# Optimising a Nanobody Against a Glyoxalase from *Amycolatopsis*

## The starting design

The target is a glyoxalase from *Amycolatopsis*; the sequence used may be a single domain of the protein. The binder is a nanobody of 124 residues, which would normally engage its target through three variable loops, CDR1, CDR2 and CDR3. No binding was measured here: both the structures of the complex and the effects on binding are computed, the latter judged from how good each predicted interface looks.

Target sequence: MTILKTYARLWADDLDGTLPVLRELTGEEPHLRLAFERVELGAIGDFLVIAGPAAERAKYAHASATVLVDDLDEAEATLEASGATITTAKTAGPTGRFLYARHAGGAEAEYVEWTPDLVRRILG

Starting binder sequence: QVQLVESGGGLVQTGDSLRLSCAASGRISGLYGLGWFRQAPGKERELVAAIMGISGSAYYADFAKGRFTISRDNAKNMLYLRMSSLKPEDTAVYYCAAVEIIFNGYDEEDFDYWGQGTQVTVSS

Predicted complex (target, then binder):
Amino acid sequence: MTILKTYARLWADDLDGTLPVLRELTGEEPHLRLAFERVELGAIGDFLVIAGPAAERAKYAHASATVLVDDLDEAEATLEASGATITTAKTAGPTGRFLYARHAGGAEAEYVEWTPDLVRRILG
Amino acid sequence: QVQLVESGGGLVQTGDSLRLSCAASGRISGLYGLGWFRQAPGKERELVAAIMGISGSAYYADFAKGRFTISRDNAKNMLYLRMSSLKPEDTAVYYCAAVEIIFNGYDEEDFDYWGQGTQVTVSS
């Protein structure tokens, strides 16, 4: 199991209000944008911006990071063996599969396995 | 899977207005990008306008700015293009297009779903 990329999560009213400063800071253009439920997601550099109405984006505020892995089953096994608690079981999402885990000490993160096509398009 | 069907094309005169409609068979709210493209005889298909994200930010090709308006109605699963001050050079087949995930751009290659097209002919 390999961590392919780690995103720091940011929450915003909308992507258009946040992406300009992140372009300046990172020197990059966004590499992924999509709608999910009632929020928009935008990935740029090492940031994942979760944008939408305050009540909607608050649903995702429990996790500080999104960690992209090449094998979510192996990641889950490692997390459980280390004493982390799986707070959201493996679930299908728009980019592949994901889960949430709370680490010892309380920090929570999303772990995501993208489809092979998406990995190739963005990281290849 | 999404099927797109355009309507509203026809023969009009220079200076007229026309509204194109695009009906979707699937939920339009699950699509991040929606757009109108056009193809004149002997030319490549080109972007006219696009709507991106939940906020509905719109992008227009230079020839369309000030004359065309793109909009959507998620409840009715409809995308619209209102065209005003039509010119003979606007004569083309107009296509509705959609995509679930945007990597970076508004090019033809970034859209996955396409309608059959509707002919707009503007006489002098």
């Amino acid at each position: 199991m390999t961590i392919l990329k780690t995103y720091a999560r940011l929450w915003a009213d909308d992507l258009d209000g946040t992406l300009p400063v992140l372009r300046e800071l990172t020197g990059e253009e966004p590499h992924l944008r999509l709608a999910f439920e009632r929020v928009e997601l935008g990935a740029i550099g090492d940031f994942l911006v979760i944008a939408g109405p305050a009540a909607e984006r608050a649903k995702y505020a429990h996790a500080s990071a999104t960690v992209l892995v090449d094998d979510l089953d192996e990641a889950e096994a490692t997390l459980e063996a280390s004493g982390a608690t799986i707070t959201t079981a493996k679930t299908a999402g728009p980019t592949g599969r994901f889960l949430y885990a709370r680490h010892a000490g309380g920090a929570e993160a999303e772990y995501v396995e993208w489809t092979p096509d998406l990995v190739r398009r963005i990281l290849g | 899977q999404v099927q797109l069907v355009e309507s509203g094309g026809g023969l009009v005169q220079t200076g007229d207005s026309l509204r194109l409609s695009c009906a979707a068979s699937g939920r339009i709210s699950g699509l991040y990008g929606l757009g109108w493209f056009r193809q004149a005889p002997g030319k490549e298909r080109e972007l006219v306008a696009a709507i991106m994200g939940i906020s509905g930010s719109a992008y227009y090709a230079d020839f369309a700015k000030g004359r065309f308006t793109i909009s959507r109605d998620n409840a009715k699963n409809m995308l619209y293009l209102r065209m005003s001050s039509l010119k003979p050079e606007d004569t083309a087949v107009y296509y509705c297009a959609a995509v679930e995930i945007i990597f970076n751009g508004y090019d033809e290659e970034d859209f996955d779903y396409w309608g059959q097209g509707t002919q707009v002919t503007v006489s002098s």

Residues are numbered sequentially along each chain as shown, not by an antibody numbering scheme. The starting design has no reliable predicted placement on the target, so none of its side chains can be assigned a contact. It serves as the first reference, and each round below compares a variant with the reference of the moment.

## Tyrosine 32 to methionine

The first mutation replaces tyrosine 32, in CDR1 of the binder, with methionine. The variant is likely a poorer binder than the reference, by prediction, and the starting design stays in place. Neither version is placed reliably, so contacts cannot explain the result. Methionine is greasy and flexible but has no aromatic ring, and the loss of that ring may be what costs.

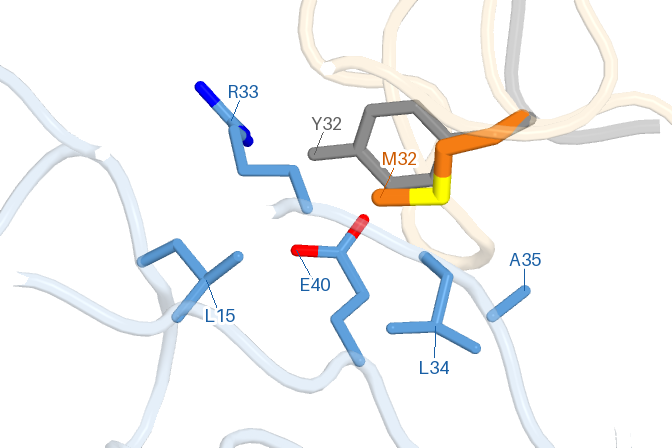
Close-up of tyrosine 32 (gray) to methionine (orange) in the binder, with target residues Leu15, Arg33, Leu34, Ala35 and Glu40 in blue. Here and below, any dashes link polar atoms that lie close in one sampled model; the text goes by what most predictions agree on, which may be fewer bonds.

## Tyrosine 32 to glutamine

The same CDR1 position now receives glutamine. Next to the reference, this variant is predicted to bind the target worse, and the reference is unchanged. Again there is no dependable placement before or after. Glutamine is polar and has no ring, so the outcome agrees with the idea that an aromatic side chain is preferred here.

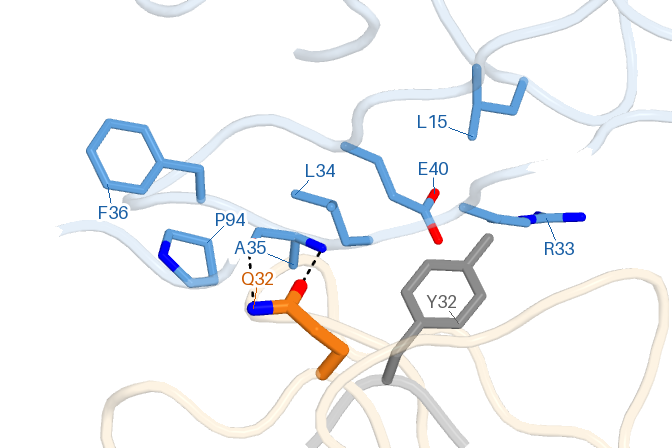
Close-up of tyrosine 32 to glutamine in the binder, with target residues including Leu15, Arg33, Leu34, Glu40 and Pro94.

## Serine 55 to asparagine with isoleucine 101 to leucine

This round joins a CDR2 mutation, serine 55 to asparagine, with a CDR3 mutation, isoleucine 101 to leucine. With the pair, the predicted hold of the binder on the target loosens, and neither mutation is kept. Both changes are modest: asparagine is a somewhat larger polar residue, and leucine is as greasy as isoleucine. With no trustworthy contacts and two simultaneous changes, the loss cannot be assigned to either.

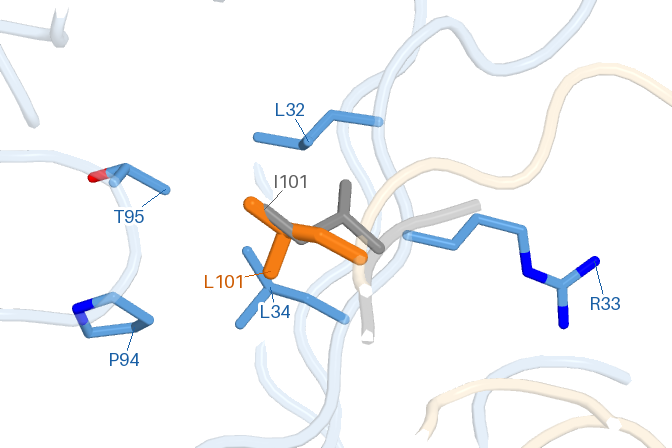
Close-up of isoleucine 101 to leucine in the binder, with target residues Leu32, Arg33, Leu34, Pro94 and Thr95.

## Isoleucine 101 to tryptophan with tyrosine 106 to aspartate

Two CDR3 residues change together: isoleucine 101 becomes tryptophan and tyrosine 106 becomes aspartate. The double variant is likely a poorer binder than the reference, according to the model, and the reference stands. One mutation adds bulk, while the other trades an aromatic ring for a negative charge. Either could be harmful, but neither is tested alone and the contacts remain unresolved.

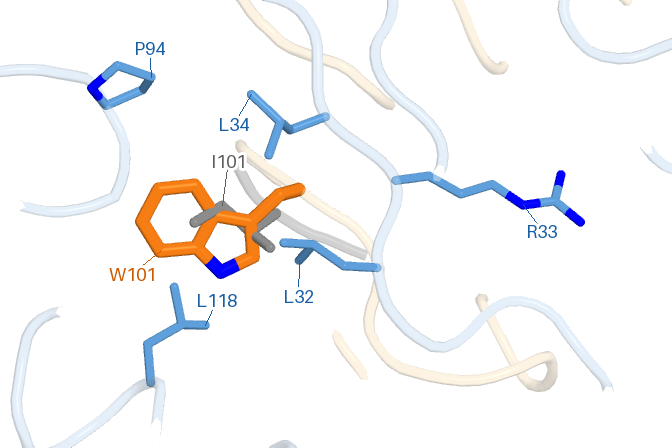
Close-up of isoleucine 101 to tryptophan in the binder, with target residues Leu32, Arg33, Leu34, Pro94 and Leu118.

## Tyrosine 32 to histidine

Position 32 is revisited, this time with histidine. Next to the reference, the histidine variant is predicted to bind worse, so tyrosine 32 remains. Histidine does have an aromatic ring, but a smaller and more polar one than tyrosine's. Being aromatic is therefore apparently not enough; size and greasiness may matter too, though no reliable contacts are available to confirm it.

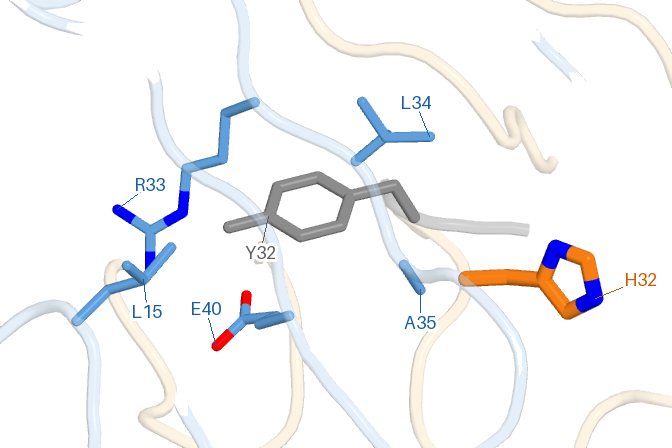
Close-up of tyrosine 32 to histidine in the binder, with target residues Leu15, Arg33, Leu34, Ala35 and Glu40.

## Isoleucine 101 to valine

Here isoleucine 101 in CDR3 is shortened to valine, with nothing else altered. The predicted hold on the target is essentially unchanged, and the reference keeps its isoleucine. Valine has the same branched, greasy character and is only slightly smaller, which may be why the swap is tolerated. The placement is still unreliable on both sides of the comparison.

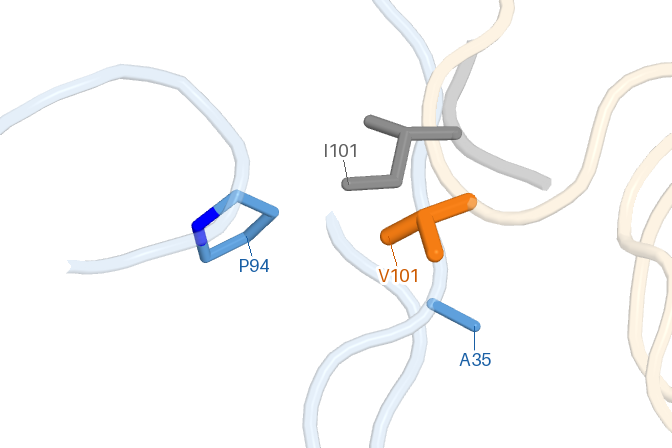
Close-up of isoleucine 101 to valine, with the old binder laid onto the new pose, near target residues Ala35 and Pro94.

## Tyrosine 32 to phenylalanine with serine 57 to aspartate

Tyrosine 32 becomes phenylalanine in CDR1, and serine 57 becomes aspartate in CDR2. The double variant is likely a poorer binder than the reference, as modelled, and neither mutation is carried forward. Phenylalanine keeps the ring and loses only the hydroxyl, whereas aspartate introduces a negative charge. The second looks the more drastic change, but the round does not separate them and shows no dependable contacts.

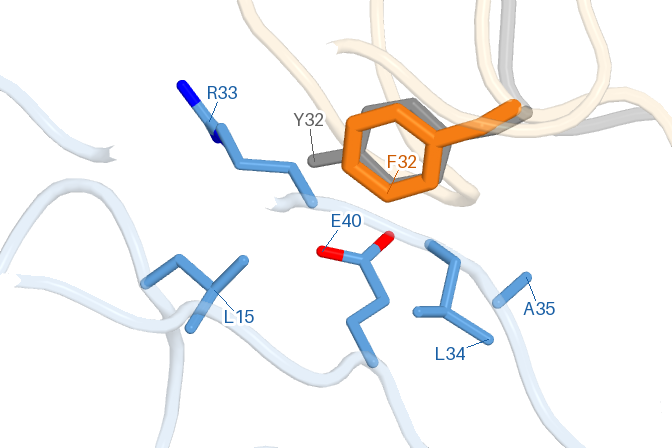
Close-up of tyrosine 32 to phenylalanine in the binder, with target residues Leu15, Arg33, Leu34, Ala35 and Glu40.

## Isoleucine 54 to tyrosine

In CDR2, isoleucine 54 is exchanged for tyrosine. Next to the reference, the variant is predicted to bind about equally well, so isoleucine 54 is retained. The tyrosine does have a resolved position: it rests against target residues Ala35, Val39 and Glu40, and its backbone hydrogen-bonds to Glu40. Without a reliable placement for isoleucine, it is unclear which of these contacts are new, and they bring no predicted gain.

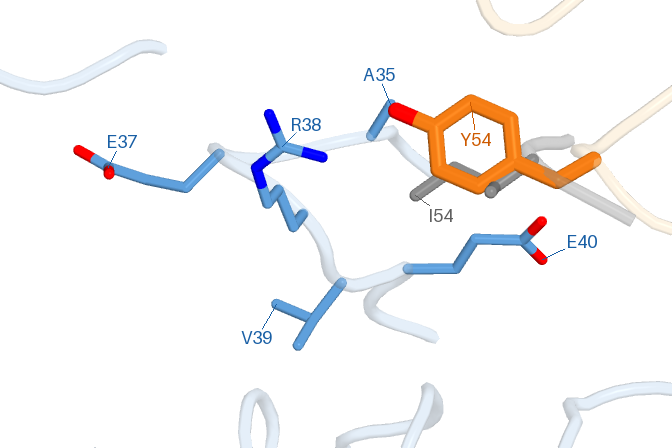
Close-up of isoleucine 54 to tyrosine in the binder, with target residues Ala35, Glu37, Arg38, Val39 and Glu40.

## Tyrosine 32 to phenylalanine with isoleucine 102 to leucine

Phenylalanine returns at position 32, now accompanied by isoleucine 102 to leucine in CDR3. With this pair, the predicted hold of the binder tightens by a large margin, and both mutations enter the new reference.

The complex now has a reliable predicted placement. Phenylalanine 32 lies against target residues Leu15, Arg33 and Leu34, and a greasy ring plausibly suits the two leucines. Leucine 102 touches Arg33 and pairs with it backbone to backbone. How the gain divides between the two mutations is unknown.

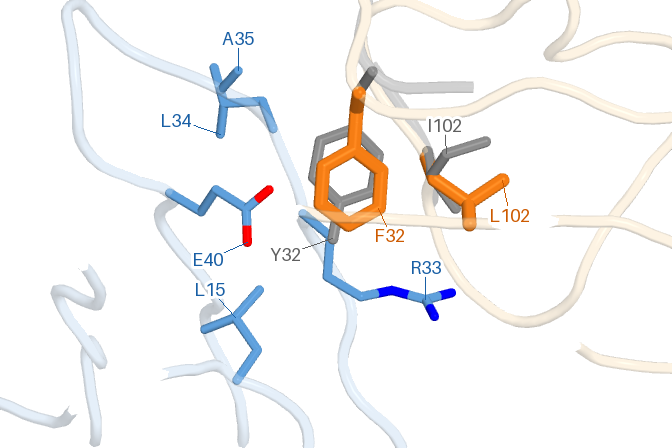
Close-up of tyrosine 32 to phenylalanine and isoleucine 102 to leucine in the binder, with target residues Leu15, Arg33, Leu34, Ala35 and Glu40.

## Asparagine 104 to leucine

Asparagine 104, in CDR3, sits against target Glu29; the mutation makes it leucine. The variant is likely a far poorer binder than the reference, by prediction, and asparagine stays.

Leucine still touches Glu29, but a greasy side chain is probably a poor partner for a charged one. The damage also spreads: phenylalanine 103 and glycine 105 both lose their backbone hydrogen bonds to Arg33, and serine 55 leaves Asp14. A new contact between isoleucine 101 and Leu32 does not make up for this.

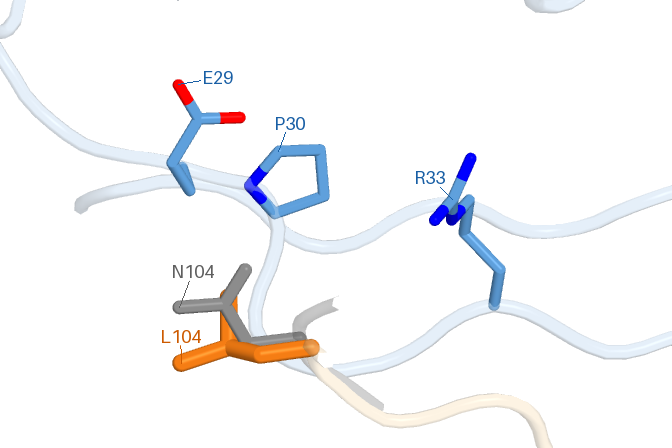
Close-up of asparagine 104 to leucine in the binder, with target residues Glu29, Pro30 and Arg33.

## Phenylalanine 32 to tyrosine with phenylalanine 103 to methionine

One mutation restores tyrosine at position 32; the other turns phenylalanine 103, in CDR3, into methionine. Next to the reference, the double variant is predicted to bind worse, and both phenylalanines are kept.

Tyrosine 32 still meets Arg33 and Leu34 but loses Leu15. Methionine 103 keeps Leu118, Arg121 and Ile122, yet gives up Leu32 and the backbone hydrogen bond to Arg33. Glycine 105 loses its bond to Arg33 as well. In CDR2, serine 55 exchanges its contacts with Asp14 and Asp16 for a backbone hydrogen bond to Glu40. The loss may reflect the poorer greasy contact at both positions, but their shares cannot be told apart.

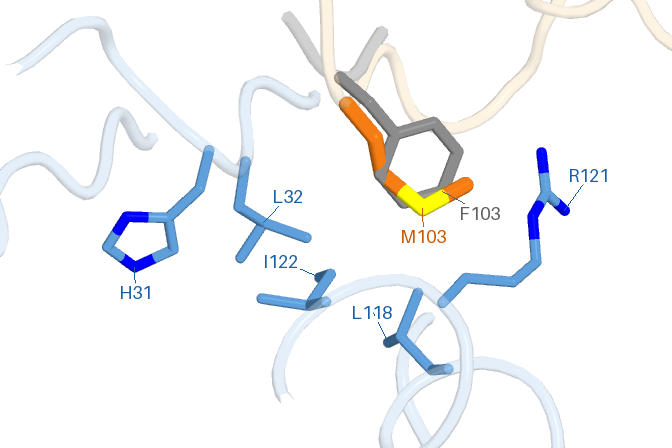
Close-up of phenylalanine 103 to methionine in the binder, with target residues His31, Leu32, Leu118, Arg121 and Ile122.

## Serine 57 to threonine with glutamate 100 to tryptophan

Serine 57 in CDR2 becomes threonine, and glutamate 100 in CDR3 becomes tryptophan. With both in place, the predicted hold on the target loosens severely, and the reference is unchanged.

In the reference, serine 57 hydrogen-bonds to Asp16, while glutamate 100 only grazes Arg33, Leu34 and Ala35. Neither replacement has a dependable position. Threonine keeps the hydroxyl, whereas tryptophan removes a negative charge near Arg33 and adds much bulk, so it is the likelier culprit, though this is not isolated.

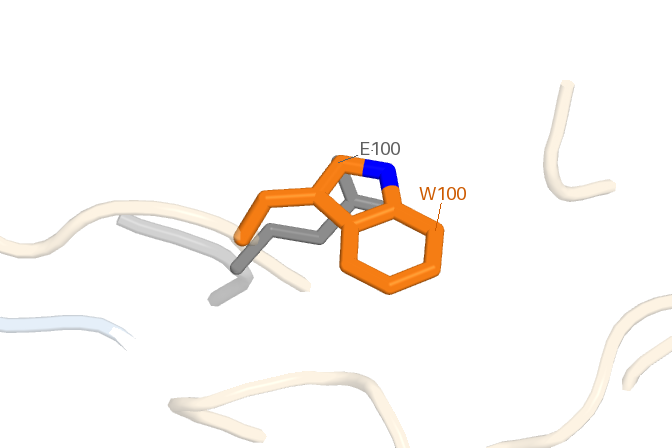
Close-up of glutamate 100 to tryptophan in the binder, with no target residue close enough to be drawn.

## Isoleucine 101 to glutamate

Isoleucine 101, which rests against target Leu34, is replaced by glutamate. The variant is likely a far poorer binder than the reference, as computed, and isoleucine stays. The reliable placement disappears. A charged side chain is a poor match for a leucine, which probably accounts for at least part of the loss.

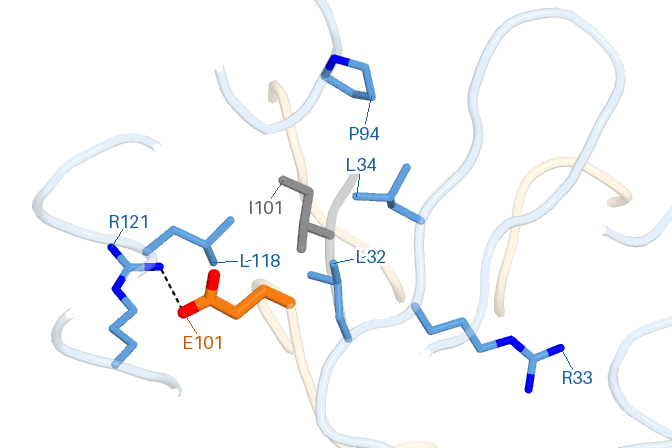
Close-up of isoleucine 101 to glutamate in the binder, with target residues including Leu32, Arg33, Leu34, Pro94 and Leu118.

## Isoleucine 101 to serine

The same residue is now changed to serine, small and uncharged. Next to the reference, the serine variant is predicted to bind far worse, and the reference holds. The placement is lost once more. Since serine carries no charge, the problem is apparently not charge alone: the position seems to need greasy bulk against Leu34.

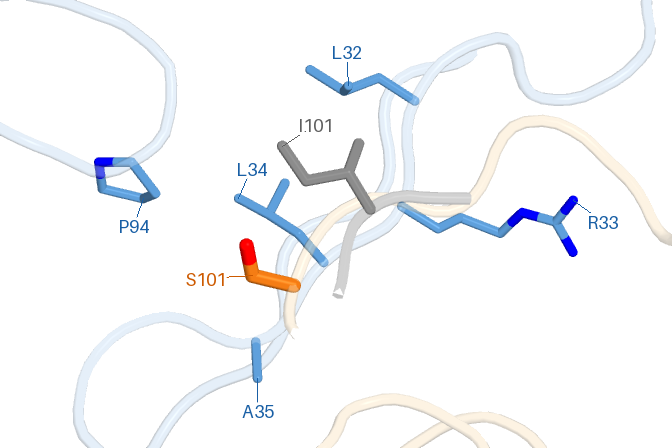
Close-up of isoleucine 101 to serine, with the variant laid onto the earlier design's pose, near target residues Leu32, Arg33, Leu34, Ala35 and Pro94.

## Glycine 53 to arginine

Glycine 53, in CDR2, just reaches target Glu40; the mutation makes it arginine. With this single change, the predicted hold of the binder tightens by a large margin, and arginine 53 joins the reference.

The arginine itself makes only a marginal contact, with Ala35. More changes beside it: isoleucine 54 gains Arg38 but loses its backbone hydrogen bond to Glu40, while serine 55 leaves Asp14 and Asp16 and hydrogen-bonds to Glu40 through both backbone and side chain. A positive charge near an acidic stretch of target may also help, but the contacts do not fully explain so large a gain.

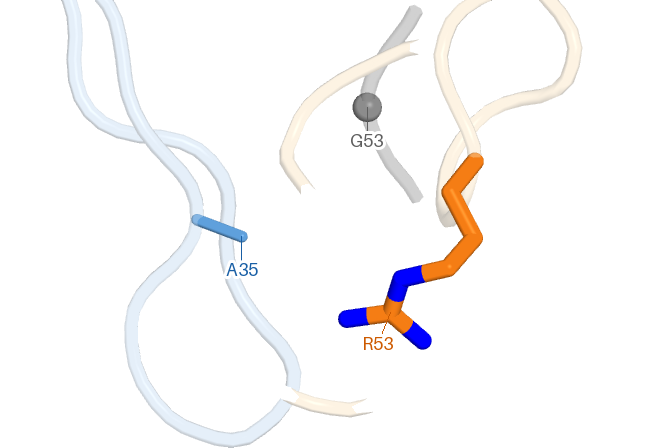
Close-up of glycine 53 to arginine, with the old binder laid onto the new pose, near target residue Ala35.

## The final design

The best design overall is this last reference, which carries phenylalanine 32, arginine 53 and leucine 102. It is predicted to bind far better than the starting design, through a confidently modelled interface.

Final binder sequence: QVQLVESGGGLVQTGDSLRLSCAASGRISGLFGLGWFRQAPGKERELVAAIMRISGSAYYADFAKGRFTISRDNAKNMLYLRMSSLKPEDTAVYYCAAVEILFNGYDEEDFDYWGQGTQVTVSS

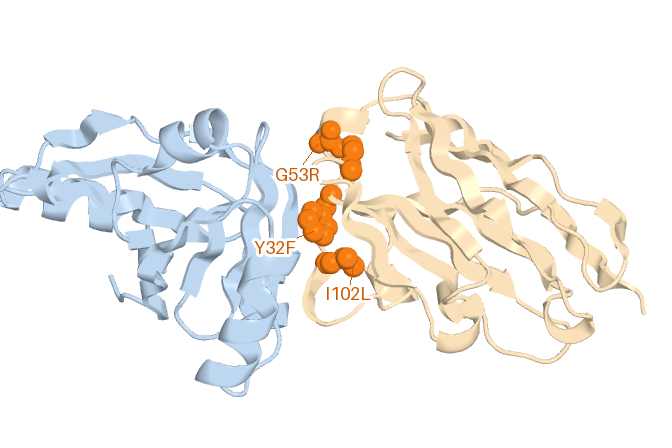
The whole final complex, with the target in pale blue, the binder in pale orange, and the side chains that differ from the start as orange spheres.

## What this target wants from a binder

The predictions favor a binder whose CDR3 runs along the target strand from His31 to Ala35. Phenylalanine 103 anchors it, reaching His31, Leu32, Leu118, Arg121 and Ile122; methionine there looks worse, though it was tried only alongside another mutation. Leucine 102 and glycine 105 add backbone hydrogen bonds to Arg33, as does phenylalanine 103, and aspartate 110 forms a salt bridge with Arg121.

Position 101 calls for a greasy side chain. Valine matches isoleucine in the starting design, glutamate and serine are strongly disfavored, and leucine and tryptophan remain unsettled because they came with other changes. Position 104 favors polar asparagine beside Glu29, not leucine.

In CDR1, position 32 favors a large, greasy aromatic ring: methionine, glutamine and histidine all fall short of tyrosine. Phenylalanine belongs to the best design, but its advantage over tyrosine was never isolated.

In CDR2, arginine at position 53 has the clearest support, having been tested alone. Isoleucine 54 lies against Arg38 and Glu40, and tyrosine appears to serve about as well. Serines 55 and 57 hydrogen-bond to Glu40 and Asp16; substitutions there appeared only in losing pairs, so keeping both serines is the cautious choice, and so is keeping glutamate 100. Above all, the predictions advise against placing polar or charged side chains where the binder meets the target's leucines.